# Fitting a helical minibinder to a type VII secretion target

The binder in this tutorial covers a mostly helical surface, a mix of nonpolar, polar and charged side chains with a stretch of loop alongside. The surface belongs to a type VII secretion target from Saccharopolyspora shandongensis, and the sequence shown may be one domain of that protein.

Target sequence: MLATPAKNEVKVATGALRSEADIWDEQADALRLIASQVAQLRMGILESGPFFLLASAHDEVVDQVHDRCREGVDRTHGVAGTLRQVADTYEQEDEDGTHAFRNLY

The binder is a minibinder of 69 residues with two helices.

Starting sequence: MSDEIKESLAEELDLLKATAFRIKIALKDYLKNNDGGDKKEKKQIKKLYDKAIKVEDELEKQIKRIKSA

The two are predicted to dock like this:
């Protein structure tokens, strides 16, 4: 029948896509840890001394970087999700090809 | 889709790394220009400087991983 290279090629392609998706999720996890480290860069309120005005401006930049890191986490997870959806689509098309042959008889 | 998305994310991370670098430099200058300041505040700012170095290094690692993938 069709125990063919095409079926092995789908399995190799979907395996590669899922492995890539795992790598993207690892990067999202690393970005999440970076976001936590960025949040720890806040100075907070310093009650006296020459640092008070600089602390406010500094914390505003830290908060912007933190927010951008969190957006990067979400986008990176989104890439992983897309890669898995593509792999699922390939598996469905391969399964449908097998069923389509059966339907001809 | 893969290469365009990777390039877009790497560019975004490069911008974040540049901002982390500016935070690092500002903290270093802060320590330099306020050598006579309160010891407790200086210790806190030096601790933040060390954390900013780590954030910059981690962003660089992630940029390289994206570009090599």
């Amino acid at each position: 029948m069709l125990a063919t290279p095409a079926k092995n090629e789908v399995k190799v392609a979907t395996g590669a896509l899922r492995s890539e998706a795992d790598i993207w999720d690892e990067q999202a996890d690393a970005l999440r840890l970076i976001a936590s480290q960025v949040a720890q860069l806040r100075m907070g309120i310093l009650e006296s001394g020459p640092f008070f005005l600089l602390a406010s401006a500094h914390d505003e930049v830290v908060d912007q970087v933190h927010d951008r890191c969190r957006e990067g986490v979400d986008r990176t997870h989104g890439v992983a999700g897309t890669l898995r959806q593509v792999a699922d689509t390939y598996e469905q098309e391969d399964e449908d090809g097998t069923h389509a042959f059966r339907n001809l008889y | 889709m893969s290469d365009e998305i990777k390039e877009s994310l790497a560019e975004e991370l490069d911008l974040l790394k540049a901002t982390a670098f500016r935070i690092k430099i500002a903290l270093k200058d802060y320590l330099k220009n306020n050598d006579g300041g309160d010891k407790k505040e200086k210790k806190q700012i030096k601790k933040l400087y060390d954390k900013a170095i780590k954030v910059e290094d981690e962003l660089e690692k992630q940029i390289k991983r994206i570009k090599s993938a």

All structures and binding outcomes here come from computation, and none is measured. Each trial edits the best binder so far, called the reference, and is compared with it.

## Tyrosine 30 to methionine and valine 55 to isoleucine

The binder's Tyr30 sits in the first helix and Val55 in the second. Their contacts are unknown, because the starting design cannot be placed reliably on the target. Would you rate this pair of edits as positive, negative or neutral for affinity?

Positive, by prediction, and the variant becomes the reference. Met30 grazes the target's His58, while Ile55 rests against the target's Ile34. Isoleucine's extra carbon may improve the nonpolar fit, but this trial cannot divide the credit between the edits.

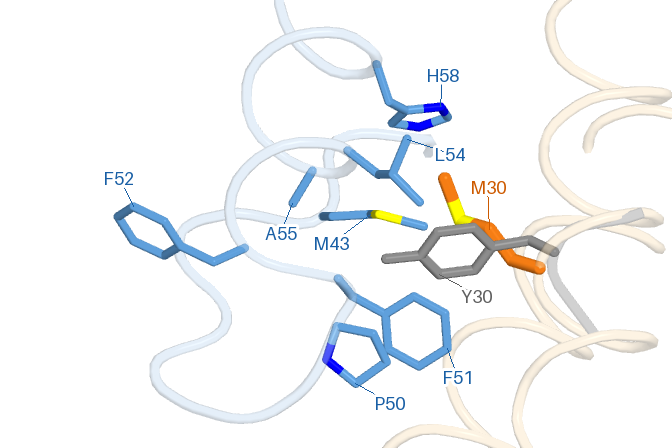
Tyrosine 30 to methionine, with the old side chain gray, the new one orange, and target residues including Met43, Phe51 and His58 blue. Here and below, any dashes link polar atoms that lie close in one sampled model; the discussion ignores those that don't recur across predictions.

## Glutamine 62 to leucine

Gln62, in the binder's second helix, lightly touches the target's Gln27. Is the leucine variant a poorer binder than the reference?

Yes, it is predicted to be far poorer, and it has no dependable placement. Leucine cannot form side-chain hydrogen bonds, so the amide may matter more than its light contact suggests.

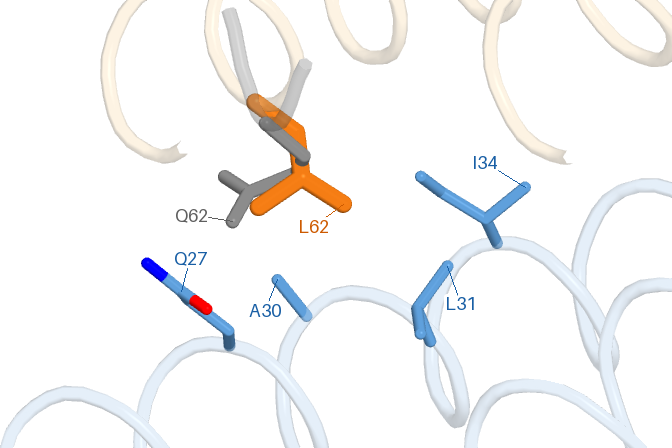
Glutamine 62 to leucine, beside the target's Gln27, Ala30, Leu31 and Ile34.

## Leucine 9 to phenylalanine and methionine 30 to phenylalanine

Both edits fall in the first helix, where Leu9 has no lasting target contact and Met30 brushes the target's His58. Can you tell whether the variant gains or loses affinity?

It loses predicted affinity, and its position becomes uncertain. Rigid rings may fit poorly where more flexible chains sit, though either edit could be responsible.

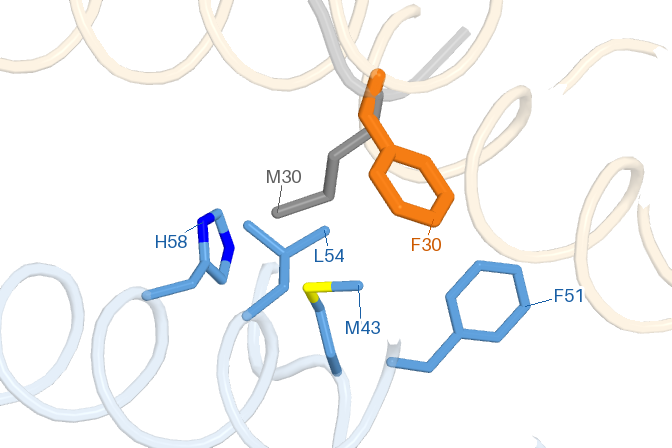
Methionine 30 to phenylalanine, with the target's Met43, Phe51, Leu54 and His58.

## Lysine 51 to proline

Lys51 lies in the binder's second helix and makes no consistent contact with the target. Is proline here expected to increase affinity?

No, a decrease is expected, and no clear pose emerges. Proline lacks the backbone hydrogen that helical hydrogen bonding needs, so it probably distorts the helix.

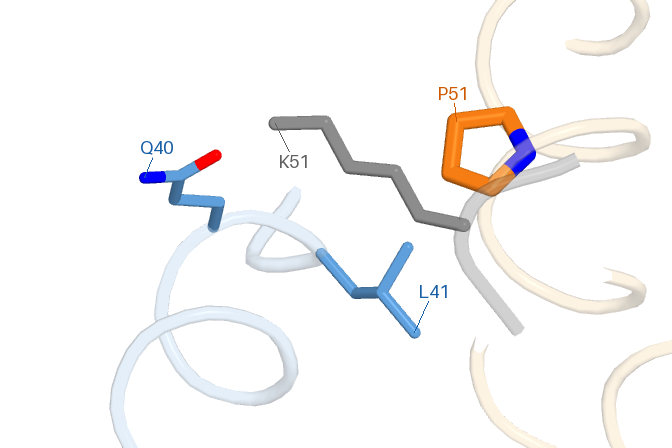
Lysine 51 to proline, near the target's Gln40 and Leu41.

## Leucine 9 to tyrosine and lysine 51 to phenylalanine

The binder's Leu9 and Lys51, one in each helix, both lack a regular partner on the target. Are aromatic rings here positive, negative or neutral for affinity?

Strongly negative, the prediction says. The variant cannot be placed with confidence, and the contacts do not explain the loss.

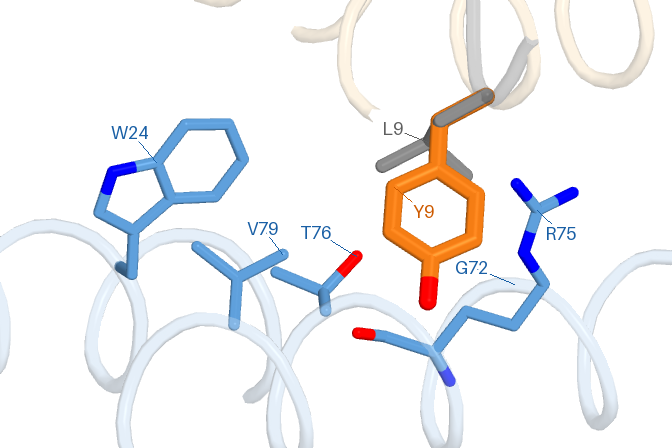
Leucine 9 to tyrosine, laid onto the earlier design's pose, with target residues including Trp24, Arg75 and Thr76.

## Lysine 6 to tyrosine and leucine 48 to proline

Lys6, in the binder's first helix, has no stable target contact, while Leu48, in the second, just reaches the target's Leu41. Does this variant bind more weakly than the reference?

Yes, its modelled binding is weaker and its pose unresolved. Another proline within a helix is the natural suspect, although the tyrosine may contribute.

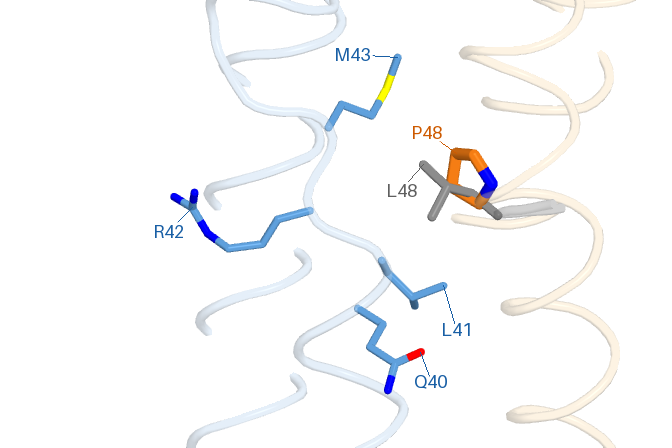
Leucine 48 to proline, beside the target's Gln40, Leu41, Arg42 and Met43.

## Leucine 48 to tyrosine and glutamate 58 to tyrosine

In the binder's second helix, Leu48 skims the target's Leu41 and Glu58 holds no steady contact. Would you say affinity rises or falls with tyrosine at both positions?

Computed affinity falls, with no trustworthy pose to inspect. A ring at position 48 might crowd the neighboring target loop, but that edit is not tested alone.

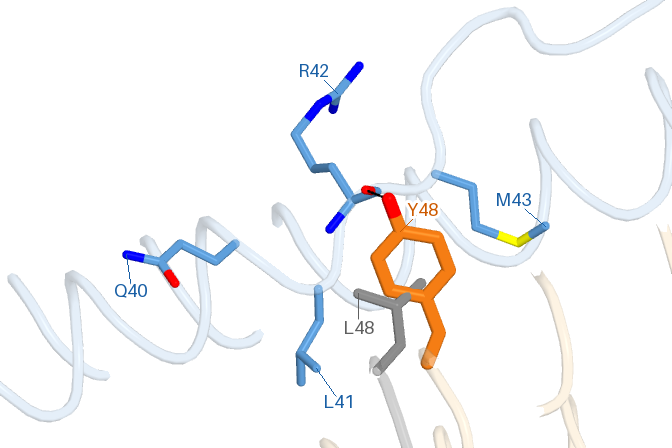
Leucine 48 to tyrosine, with target residues Gln40 through Met43.

## Glutamate 12 to arginine

Glu12, in the binder's first helix, forms a salt bridge with the target's Arg75. Should we expect arginine to increase affinity?

No, a large decrease is expected, and the binder loses its defined placement. Reversing the charge probably replaces attraction with repulsion between arginines.

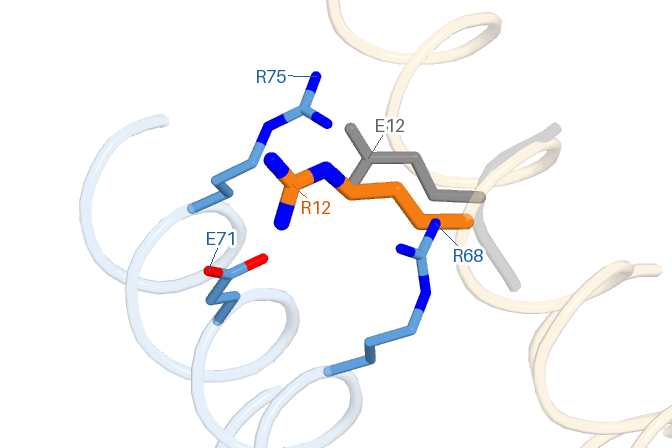
Glutamate 12 to arginine, laid onto the earlier design's pose, with the target's Arg68, Glu71 and Arg75.

## Glutamine 62 to glutamate

This edit keeps the shape of the binder's Gln62, which grazes the target's Gln27, and adds a negative charge. How would you rate its effect on affinity?

The predicted effect is negative, and the pose is uncertain. Like leucine, glutamate cannot donate a side-chain hydrogen bond, which could explain both results at this position.

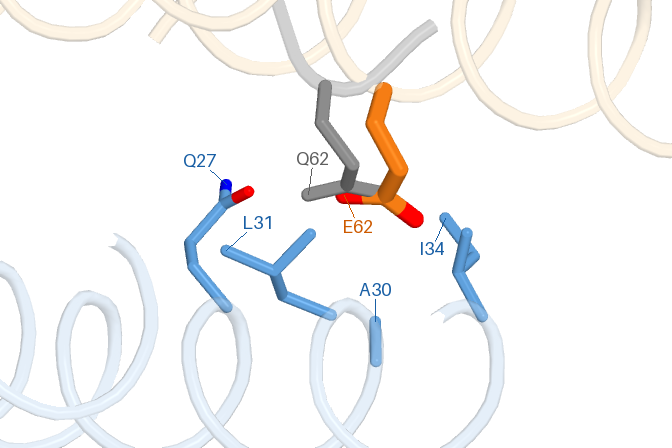
Glutamine 62 to glutamate, near the target's Gln27, Ala30, Leu31 and Ile34.

## Leucine 59 to aspartate

Leu59, in the binder's second helix, has no persistent target contact in the reference. Does aspartate make a poorer binder?

No, the two are predicted to bind about equally, and the reference stays. Asp59 lies against the target's Trp24, so a new contact need not bring a gain.

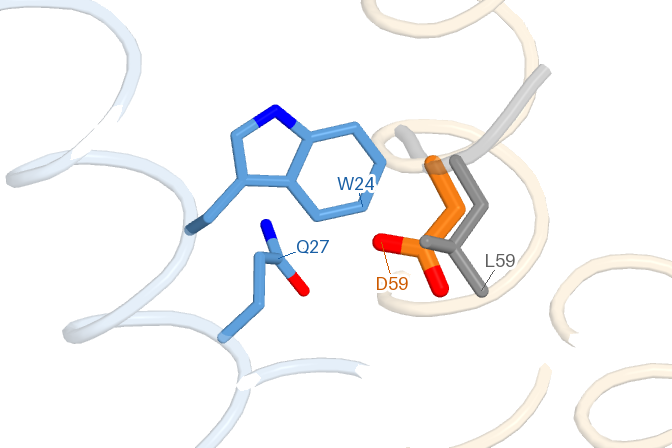
Leucine 59 to aspartate, with the old binder laid onto the new pose beside the target's Trp24 and Gln27.

## Isoleucine 45 to serine

Ile45, early in the binder's second helix, also lacks a steady target contact. Do you think serine gains or loses affinity?

It loses a great deal of predicted affinity, leaving no reliable pose. A small polar residue may remove nonpolar packing that supports the binder's fold or its approach to the target.

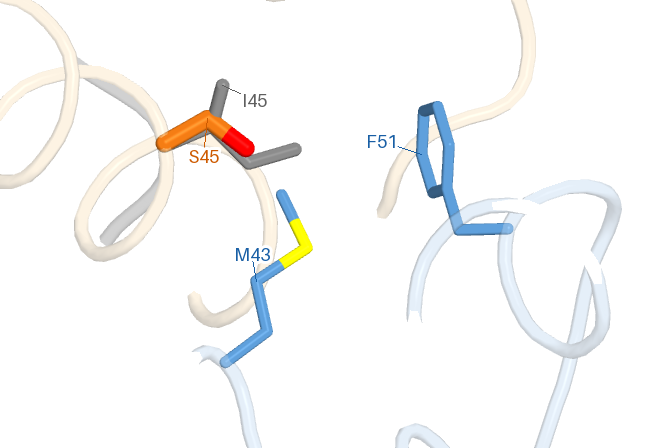
Isoleucine 45 to serine, laid onto the earlier design's pose, with the target's Met43 and Phe51.

## Leucine 15 to glutamate

Leu15 sits in the binder's first helix without consistently touching the target. Is glutamate expected to raise affinity?

No, little change is expected, and the edit is not kept. Glu15 finds no lasting partner either, which may be why the position tolerates it.

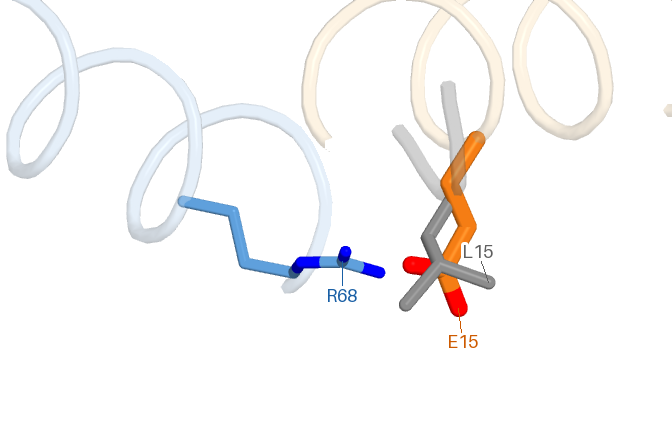
Leucine 15 to glutamate, near the target's Arg68.

## Isoleucine 55 to aspartate

The binder's Ile55, carried from the first trial, presses against the target's Ile34. Is aspartate positive, negative or neutral for affinity?

Negative, as modelled, and the variant has no convincing placement. Setting a charge against a nonpolar patch is probably costly, and aspartate also suits helices poorly.

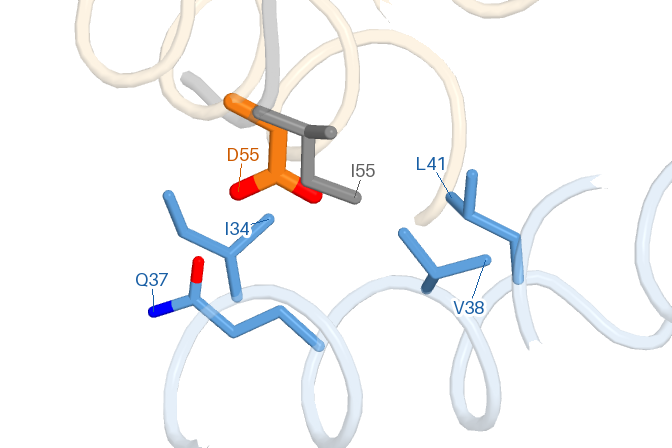
Isoleucine 55 to aspartate, laid onto the earlier design's pose, with the target's Ile34, Gln37, Val38 and Leu41.

## Threonine 19 to leucine

Thr19, midway along the binder's first helix, makes no sustained target contact. Is the leucine variant a poorer binder than the reference?

No, it is predicted to bind better, and it becomes the reference. Leu19 meets the target's Val65, the pose shifts, and the binder's Leu9 now reaches the target's Trp24. Leucine's longer nonpolar chain and its preference for helices may both help.

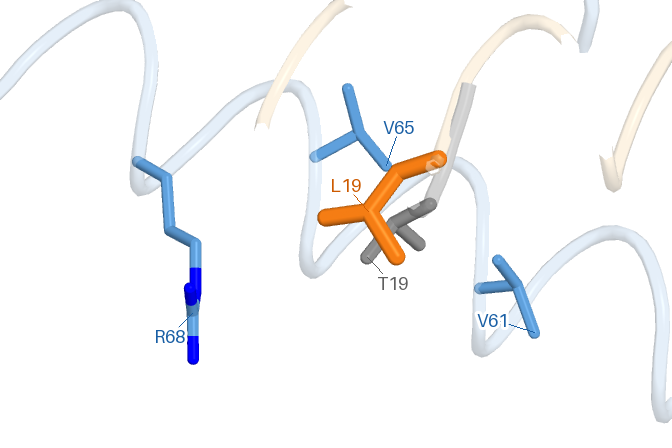
Threonine 19 to leucine, with the target's Val61, Val65 and Arg68.

## Leucine 27 to asparagine

Leu27, in the binder's first helix, leans on the target's His58. Can you say whether asparagine gains or loses affinity?

It loses affinity in the prediction, even though Asn27 forms a hydrogen bond to that histidine. The bond apparently does not repay the loss of leucine's packing.

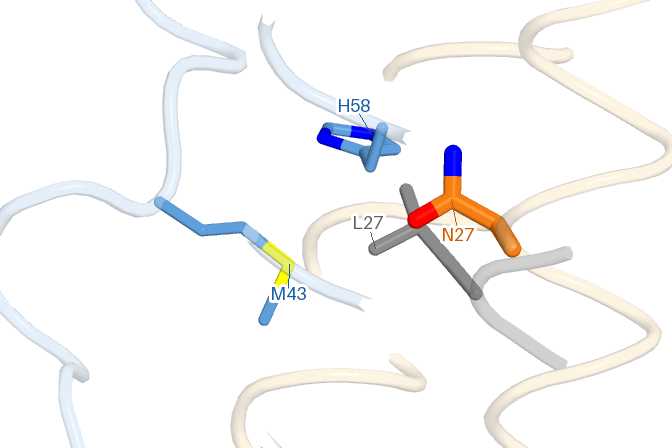
Leucine 27 to asparagine, beside the target's Met43 and His58.

## Methionine 1 to glutamate and leucine 59 to arginine

Met1, at the binder's loop tip, brushes the target's Glu20, and in the present reference Leu59 rests on the target's Ile34. Are these edits expected to increase affinity?

No, a decrease is expected. The binder takes a different pose, in which Glu1 has no steady partner and Arg59 lies on the target's Trp24 and hydrogen bonds to its Thr76. Losing leucine's nonpolar contact may hurt, but the two edits cannot be separated.

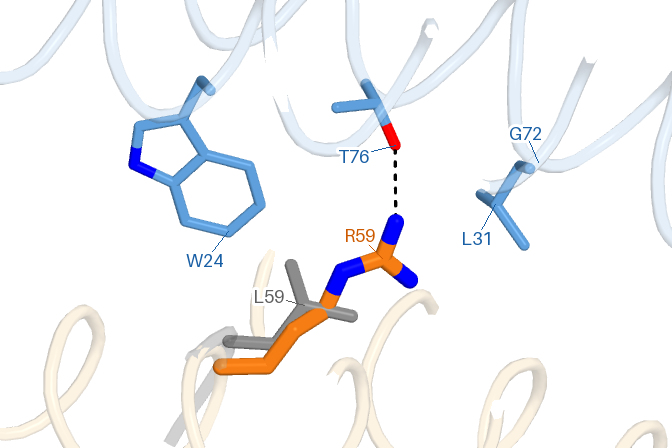
Leucine 59 to arginine, with the old binder laid onto the new pose near the target's Trp24, Leu31, Gly72 and Thr76.

## Alanine 69 to glutamine

Ala69 ends the binder, just past the second helix, and has no regular target contact. Would you rate glutamine as positive, negative or neutral for affinity?

Strongly positive, by prediction, and the edit is kept. Gln69 settles against the target's Ile23 and Trp24. Elsewhere, the binder's Gln44 gains a hydrogen bond to the backbone of the target's Met43, and its Gln62 gains packing against the target's Ile34, while the binder's own Ile23 loses contact with the target's Val61. The longer side chain may anchor this end and help seat the whole second helix.

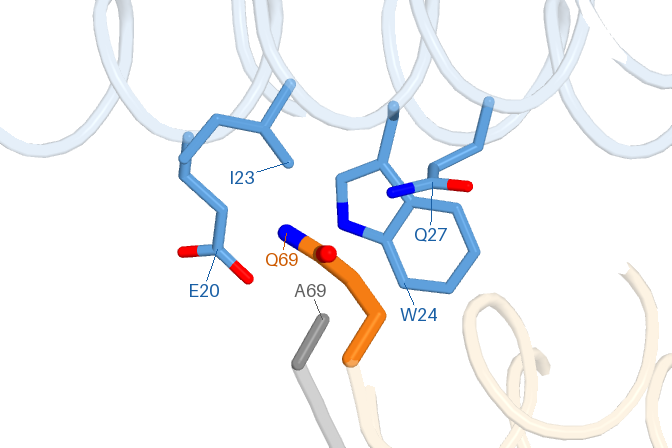
Alanine 69 to glutamine, with the old binder laid onto the new pose beside the target's Glu20, Ile23, Trp24 and Gln27.

## What this target wants from a binder

The best design combines tyrosine 30 to methionine, valine 55 to isoleucine, threonine 19 to leucine and alanine 69 to glutamine. It is predicted to bind far better than the start, with a confidently modelled interface.

Final sequence: MSDEIKESLAEELDLLKALAFRIKIALKDMLKNNDGGDKKEKKQIKKLYDKAIKIEDELEKQIKRIKSQ

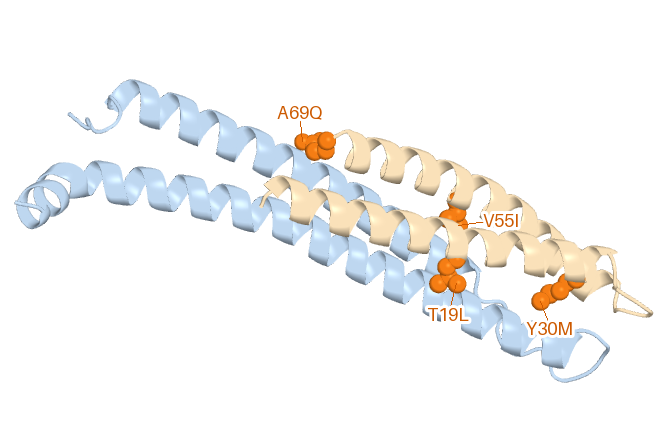
The whole final complex, with the target pale blue, the binder pale orange, and side chains that differ from the start as orange spheres.

The predictions favor aliphatic side chains along the middle of the interface. From the binder's first helix, Leu19 covers the target's Gln64 and Val65, Leu27 meets its His58, and Met30 lies among its Met43, Leu54 and His58. From the second, Ile45 meets the target's Phe51, Leu48 and Ile55 flank its Leu41, and Leu59 touches its Ile34.

Around this core, they favor particular polar residues on the binder: a negative charge at position 12 facing the target's Arg75, glutamine at 62 to hydrogen bond with the target's Gln27, and glutamine at 69 to reach the target's Ile23 and Trp24.

They disfavor proline within the second helix, charge reversal at position 12, and small polar or charged replacements at 27, 45 and 55. Every variant with an added aromatic ring also fares worse, though those edits all come in pairs, so no single ring can be blamed.